# An antibody Fv against a putative mismatch repair protein

Target, a putative mismatch repair protein: MEGYYEIKDKHPDYLLIFRKADFCEMYANDAAIASKVLNIDIRKQTHGHGQTLLMIRFPCNELDNHLTKLIRSGIRVALCE

Starting Fv: VH: QVQLQESGPGLVKPSETLSLTCTVSGFSISDYALHWVRQAPGKGLEWLGVINYKGTTRYNTPFTSRLTISVDTSKNQFSLKLSSVTAADTAVYYCARLRGDYFDHWGQGTLVTVSS VL: EIVLTQSPDFQSVTPKEKVTITCRASQSVDDYVHWYQQKPDQSPKLLIKHADELESGIPSRFSGSGSGTDFTLTINSLEAEDAATYYCQQGGSYPFTFGQGTKLEIK

In silico complex, binder last:
Amino acid sequence: MEGYYEIKDKHPDYLLIFRKADFCEMYANDAAIASKVLNIDIRKQTHGHGQTLLMIRFPCNELDNHLTKLIRSGIRVALCE
Amino acid sequence: QVQLQESGPGLVKPSETLSLTCTVSGFSISDYALHWVRQAPGKGLEWLGVINYKGTTRYNTPFTSRLTISVDTSKNQFSLKLSSVTAADTAVYYCARLRGDYFDHWGQGTLVTVSS
Amino acid sequence: EIVLTQSPDFQSVTPKEKVTITCRASQSVDDYVHWYQQKPDQSPKLLIKHADELESGIPSRFSGSGSGTDFTLTINSLEAEDAATYYCQQGGSYPFTFGQGTKLEIK
Repeated sequence: MEGYYEIKDKHPDYLLIFRKADFCEMYANDAAIASKVLNIDIRKQTHGHGQTLLMIRFPCNELDNHLTKLIRSGIRVALCE
Repeated sequence: QVQLQESGPGLVKPSETLSLTCTVSGFSISDYALHWVRQAPGKGLEWLGVINYKGTTRYNTPFTSRLTISVDTSKNQFSLKLSSVTAADTAVYYCARLRGDYFDHWGQGTLVTVSS
Repeated sequence: EIVLTQSPDFQSVTPKEKVTITCRASQSVDDYVHWYQQKPDQSPKLLIKHADELESGIPSRFSGSGSGTDFTLTINSLEAEDAATYYCQQGGSYPFTFGQGTKLEIK
């Protein structure tokens, strides 16, 4: 989670997708936007240092389709490791 | 409206290959990966593997040498083949749809008995 | 692989009583635990997702709680139709795994 805000500050106009092993995650406002576009359950999750953020999570083998939907909606997306 | 239905032979001889089909409807296969789960009689549930609509698979470690999962997108069909079966492979076999990280729809299951 | 251990394996319960089933994970799975009900000769049916979220159409007598390694399924006023085997499942990492099951019988 430490990397999200650092990357988001540098790229405020991009939705960030993080690859976490076999799952992809999105946080905060990025998660809220993508949840509506992709119809994926949005949840609150507590991360390191006790911080609670909105999050969505999906298997990475679904990424190509989700990315296509986001791009077709006019959303710029960055993939992060 | 979401439907998954397993089909295939109910009896397979030891050392042969178990072959099953899952036919799906009511959703786009590009939106959901398809999973196979089995349950030996009187036992719990065991995850076997997953496939997406592009044919990318992941298998549970004990099955990597014997399991093949495939997809035919023109027929909305997924297939499972398990080679070199023994009595330990006797089980009800389910296909299931994953939403996020939980299974929201399951097929009815099909019993496969491995017996001579 | 993450092992899920349920307790108890079996329980015989009088209607209208409260039932508690536990699921313990061998390592933290955050809240990525889900509960299923399986009646004889039927496929599993989703009850609770993400530890405490009730699936649509499931009676409100079912509830779930927990995070990390310890999870609980509660049935607050058991009905006769709740006789079934209950499974927890973790979605924290592949391979997905299930608890060994808890069979409930109704007196």

All structures and binding effects described here were computed, and none was measured.

## The loops facing target D41 and R43

The first mutant was H:R99->N + L:D31->L (H: and L: mark the binder's heavy and light chains, each numbered sequentially; target residues have no prefix). H:R99 had formed a salt bridge with D41 and a hydrogen bond to the N39 backbone, while L:D31 had paired with R43. This variant was predicted to bind less tightly than the template, meaning the best design so far. The asparagine still hydrogen-bonded to D41 and the leucine lay against Q45, but both salt bridges were gone, a plausible cause of the decline.

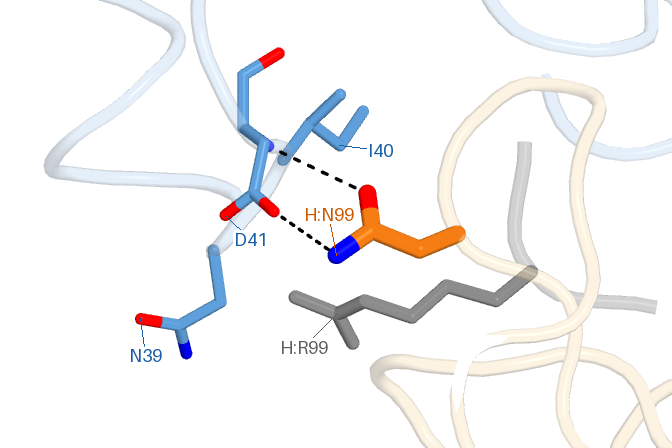
H:R99->N beside N39, I40 and D41, with the old side chain gray, the new one orange and target residues blue. The close-ups each come from a single predicted structure, whose polar contacts are dashed; the text counts only contacts that most of the models share.

L:E53->T replaced a CDR-L2 glutamate that only grazed R43. The predicted outcome was essentially no change in affinity, and the template was kept. Threonine made no lasting contact with the target, so the glutamate had probably contributed little.

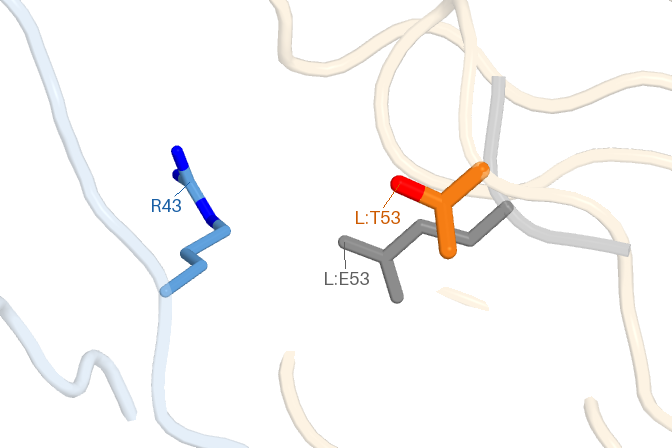
L:E53->T near target R43.

H:Y102->R + L:Y32->R exchanged two tyrosines. H:Y102 had hydrogen-bonded to D41, and L:Y32 had rested against R43 and R57 while hydrogen-bonding to Q45. The pair was predicted to be detrimental to binding. Both arginines found salt bridges, H:R102 with D41 and L:R32 with E25, but L:R32 also sat close to the positive R57. Repulsion there, or the loss of the aromatic rings, may have outweighed the new pairings.

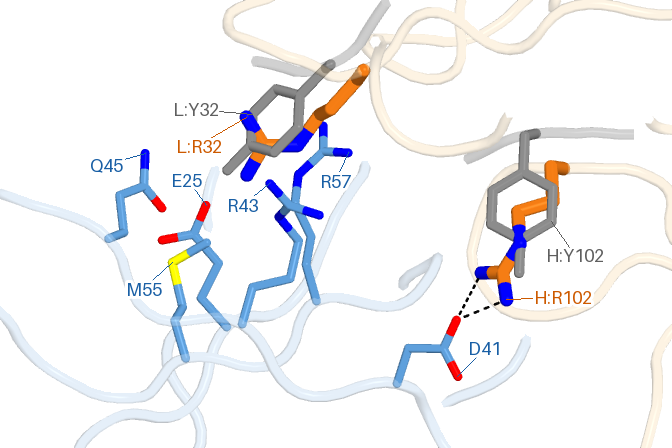
H:Y102->R + L:Y32->R among target E25, D41, R43, Q45, M55 and R57.

## The heavy-chain loops and CDR-L2

H:N52->I + H:Y102->P altered two hydrogen-bonding residues, the partners of the N61 backbone and of D41, respectively. With these mutations, the complex was predicted to form far less readily. No reliable binding arrangement emerged, so there were no new contacts to inspect. Neither new side chain could hydrogen-bond, and proline may have distorted CDR-H3, but their effects could not be separated.

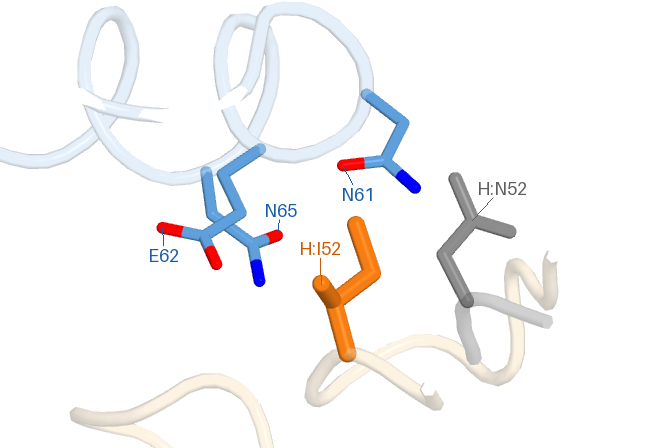
H:N52->I with target N61, E62 and N65.

L:H50->E put an acid where histidine had lain against R43. The variant was predicted to bind less tightly than the template. Yet the glutamate kept that packing and added a salt bridge to R43, as did H:D101, so the contacts did not explain the result. One possibility was that stripping water from the new charge cost more than the pairing returned.

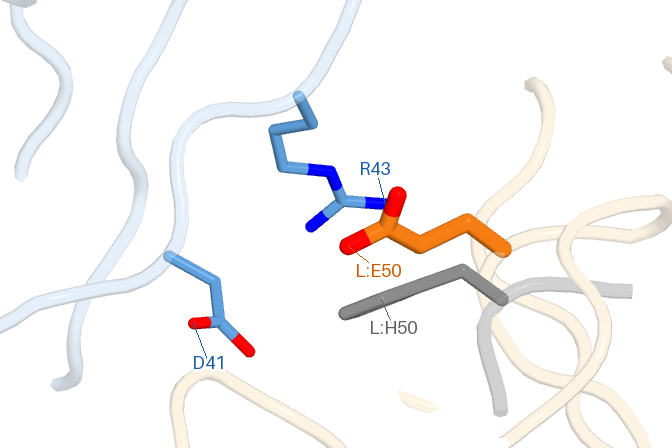
L:H50->E beside target D41 and R43.

H:A33->Y enlarged a CDR-H1 residue that had only brushed N61 and E62. The predicted outcome was a large loss of affinity. The binder could not be placed on the target with confidence, perhaps because the ring needed more room than this site offered.

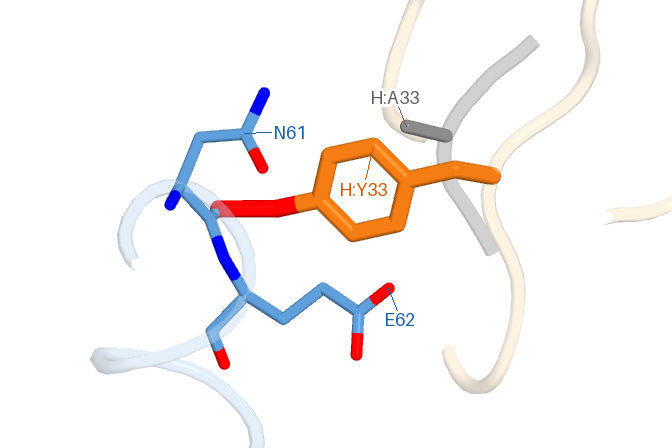
H:A33->Y near target N61 and E62.

H:R99->K kept the positive charge of the arginine that had held both D41 and the N39 backbone. The mutation was computed to be detrimental relative to the template. Lysine preserved the salt bridge but lost the backbone hydrogen bond, as asparagine had. Charge alone thus seemed insufficient: arginine's branched tip could serve two partners at once.

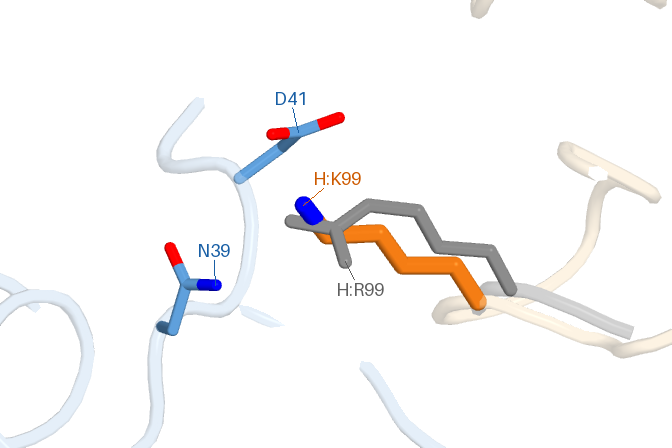
H:R99->K with target N39 and D41.

## The CDR3 loops and CDR-H1

L:G92->E added a side chain to a CDR-L3 glycine whose backbone hydrogen-bonded to R57. Upon this mutation, the complex was predicted to form more readily, and the mutant became the template. The backbone bond persisted, no new salt bridge appeared, and L:Y94 lost contact with F23. These contacts did not account for the gain, though longer-range attraction to the basic R57 or a less flexible loop might have helped.

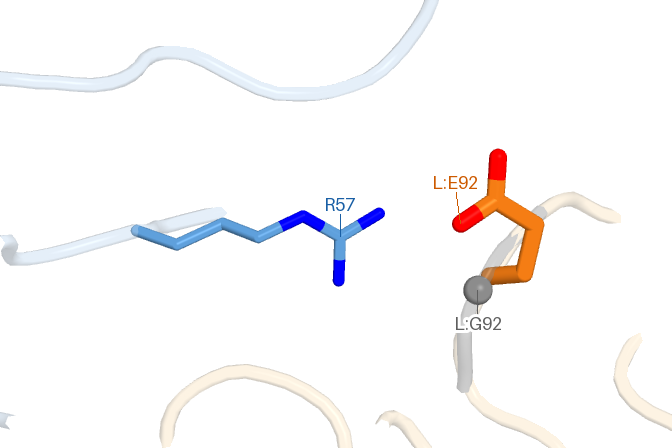
L:G92->E beside target R57.

H:Y102->K changed the tyrosine that hydrogen-bonded to D41, this time by itself. The variant was expected to bind less tightly than the new template. Lysine formed a salt bridge with D41, as arginine had earlier. A flexible charged chain was apparently a poor substitute for a rigid ring holding its hydroxyl in place.

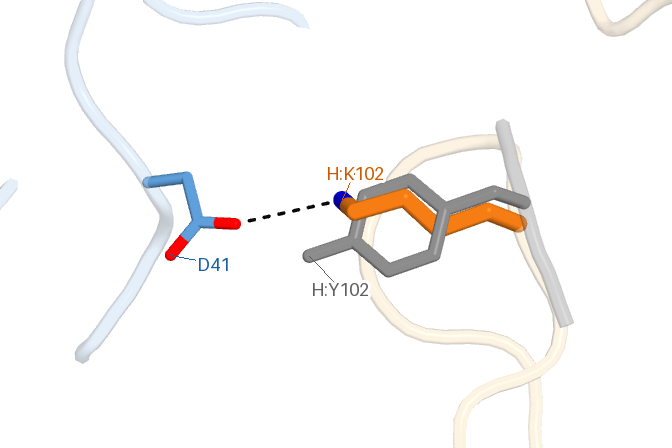
H:Y102->K beside target D41.

H:A33->T revisited the alanine at the edge of N61 and E62. The predicted outcome was a gain of affinity, and the mutation joined L:G92->E in the template. Threonine nestled against E62 and hydrogen-bonded to it through both backbone and side chain. Taken with the tyrosine result, this suggested a tight space suited to a small polar group.

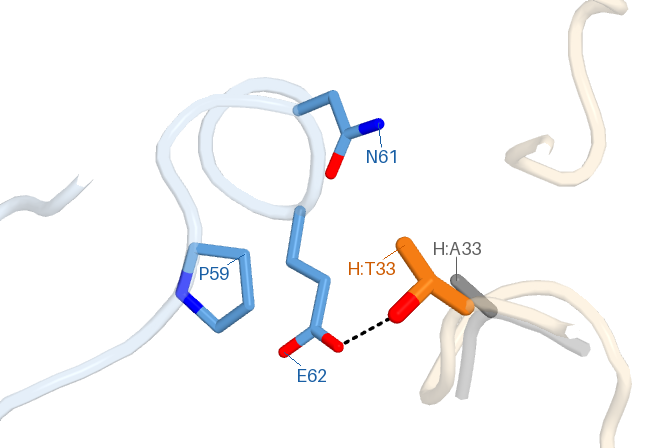
H:A33->T with target P59, N61 and E62.

L:G91->A + L:Y94->F made two small changes in CDR-L3. The backbone of L:G91 had hydrogen-bonded to R57, and L:Y94 had leaned on D22 and F23. The pair was predicted to be roughly neutral for binding and was not carried forward. Those contacts all survived, presumably because they needed only the backbone and the ring. New polar contacts elsewhere, including a salt bridge from L:K49 to D41, brought no evident benefit.

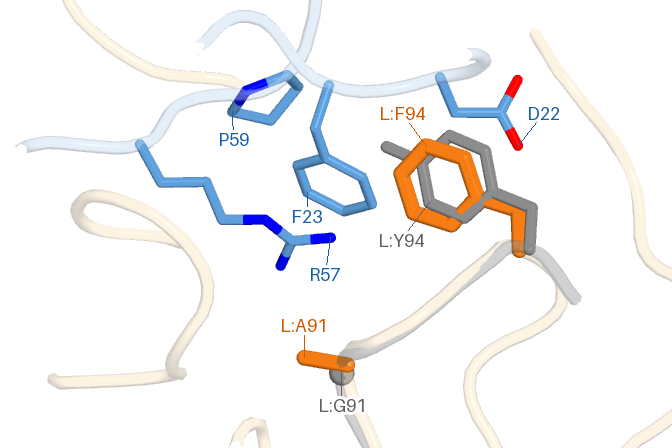
L:G91->A + L:Y94->F with target D22, F23, R57 and P59.

H:Y32->D replaced a CDR-H1 tyrosine in marginal contact with E62. After this change, the modelled complex formed less readily. The aspartate placed a negative charge near the acidic E62, and H:R99 lost its salt bridge to D41. Repulsion was a likely cause, illustrating how even a peripheral position could be sensitive to charge.

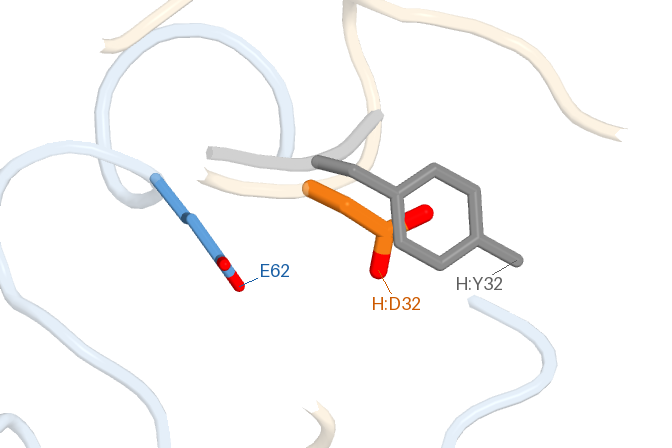
H:Y32->D near target E62.

## The light chain along target R43 and R57

L:Y32->N + L:E53->Y changed CDR-L1 and CDR-L2 together. In the current template, L:Y32 hydrogen-bonded to Q45 and lay against M55 and R57, while L:E53 formed a salt bridge with R43. The variant was predicted to bind more tightly, and both mutations entered the template. L:N32 hydrogen-bonded to R43 and still touched R57, while L:Y53 packed against R43 and hydrogen-bonded to the K44 backbone. Nearby, H:R99, H:Y102 and L:K49 gained contacts around N39 and D41, although H:D101 lost its contact with F23. Surrounding R43 with a ring and a neutral polar partner may have helped, but neither mutation was tried alone.

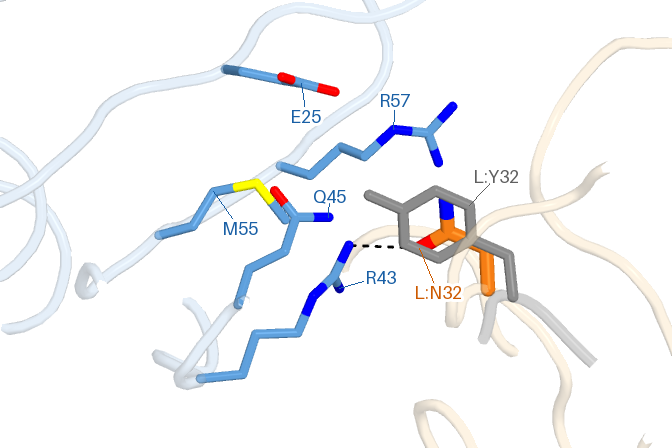
L:Y32->N among target E25, R43, Q45, M55 and R57.

L:D31->F + L:G91->D replaced the aspartate paired with R43 and the glycine whose backbone held R57. The computed outcome was a loss of affinity. L:D91 kept the backbone bond and added a salt bridge to R57, whereas L:F31 gave up R43 and settled against Q45. H:R99 and H:Y102 also stopped packing against D41. The new charge pair apparently could not offset these losses.

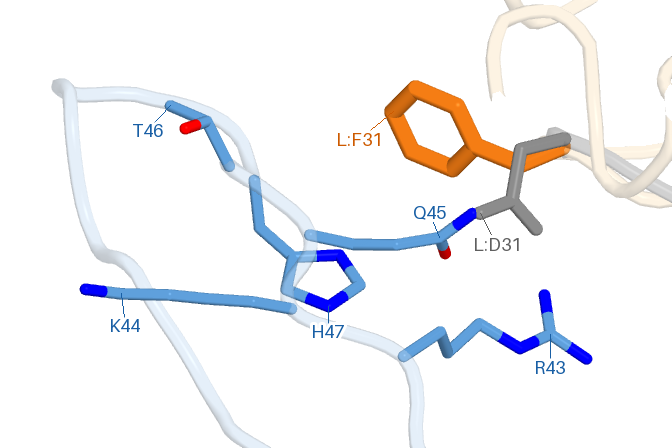
L:D31->F, from the double mutant, with target R43, K44, Q45, T46 and H47.

L:D31->F was then tried alone, again replacing the acidic partner of R43. It was predicted to be detrimental relative to the template. The ring spread over K44, Q45 and T46, but the salt bridge was lost, as was the packing of H:R99 against D41. This mutation could therefore have explained the preceding result. As with the earlier leucine, hydrophobic contact with this polar stretch seemed unable to replace the charge pair.

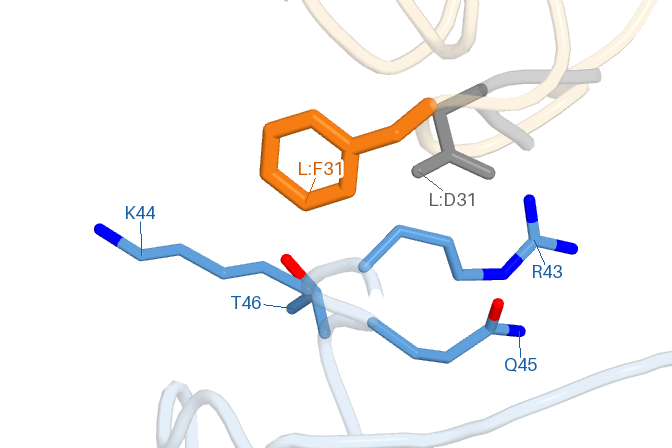
L:D31->F alone, with target R43, K44, Q45 and T46.

L:G91->M put a long side chain on the glycine that bonded to R57 through its backbone. The complex was predicted to form about as readily, so the template stayed. Methionine made only that same backbone bond, while a few contacts shifted elsewhere. Alanine and aspartate had also preserved the bond, suggesting that this position worked mainly through its main chain.

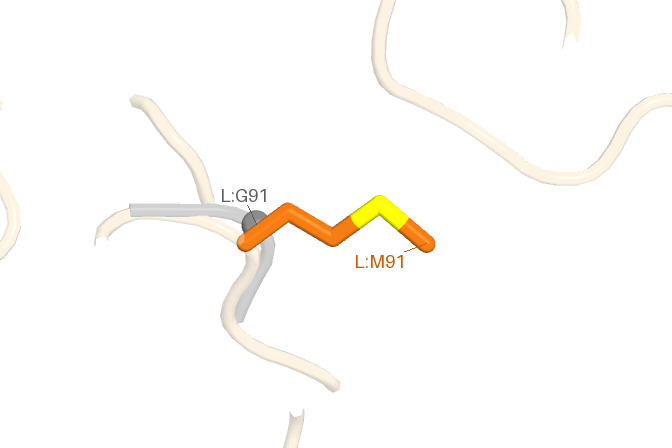
L:G91->M, with no target residue near enough to be drawn.

## The interface as a whole

The best design carried H:A33->T + L:Y32->N + L:E53->Y + L:G92->E. It was predicted to bind far better than the starting Fv, and its interface was modelled with confidence.

Final Fv: VH: QVQLQESGPGLVKPSETLSLTCTVSGFSISDYTLHWVRQAPGKGLEWLGVINYKGTTRYNTPFTSRLTISVDTSKNQFSLKLSSVTAADTAVYYCARLRGDYFDHWGQGTLVTVSS VL: EIVLTQSPDFQSVTPKEKVTITCRASQSVDDNVHWYQQKPDQSPKLLIKHADYLESGIPSRFSGSGSGTDFTLTINSLEAEDAATYYCQQGESYPFTFGQGTKLEIK

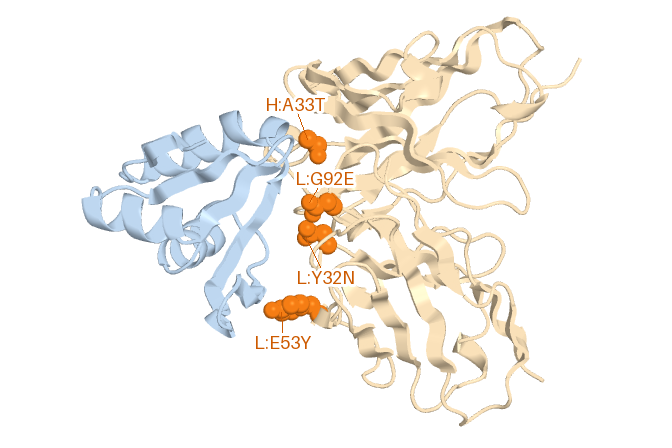
The final complex, with the target pale blue, the binder pale orange and the mutated side chains as orange spheres.

The predictions favored closely fitted polar contacts. Around target N39 and D41, they preferred arginine at H:99 and tyrosine at H:102. Around R43, they preferred aspartate at L:31, histidine at L:50, and the combination of asparagine at L:32 with tyrosine at L:53. E62 was best served by a small hydrogen-bonding threonine at H:33. R57 was held by H:D101 and the backbones of L:91 and L:92, with glutamate favored at L:92 and some freedom at L:91.

The aromatic L:Y94 and L:F96 covered F23, while H:D31, H:K54 and H:R58 paired with K69, D64 and D22, respectively. H:N52 held the N61 backbone. None of these binder residues was varied alone, so their importance remained uncertain.

The predictions argued against a bulky ring at H:33, acids at H:32 or L:50, hydrophobic residues at L:31, lysine at H:99 or H:102, and isoleucine at H:52 combined with proline at H:102. They gave little support to adding salt bridges for their own sake, and favored keeping the existing pairs at H:99 and L:31 while adding side chains that could both pack and hydrogen-bond.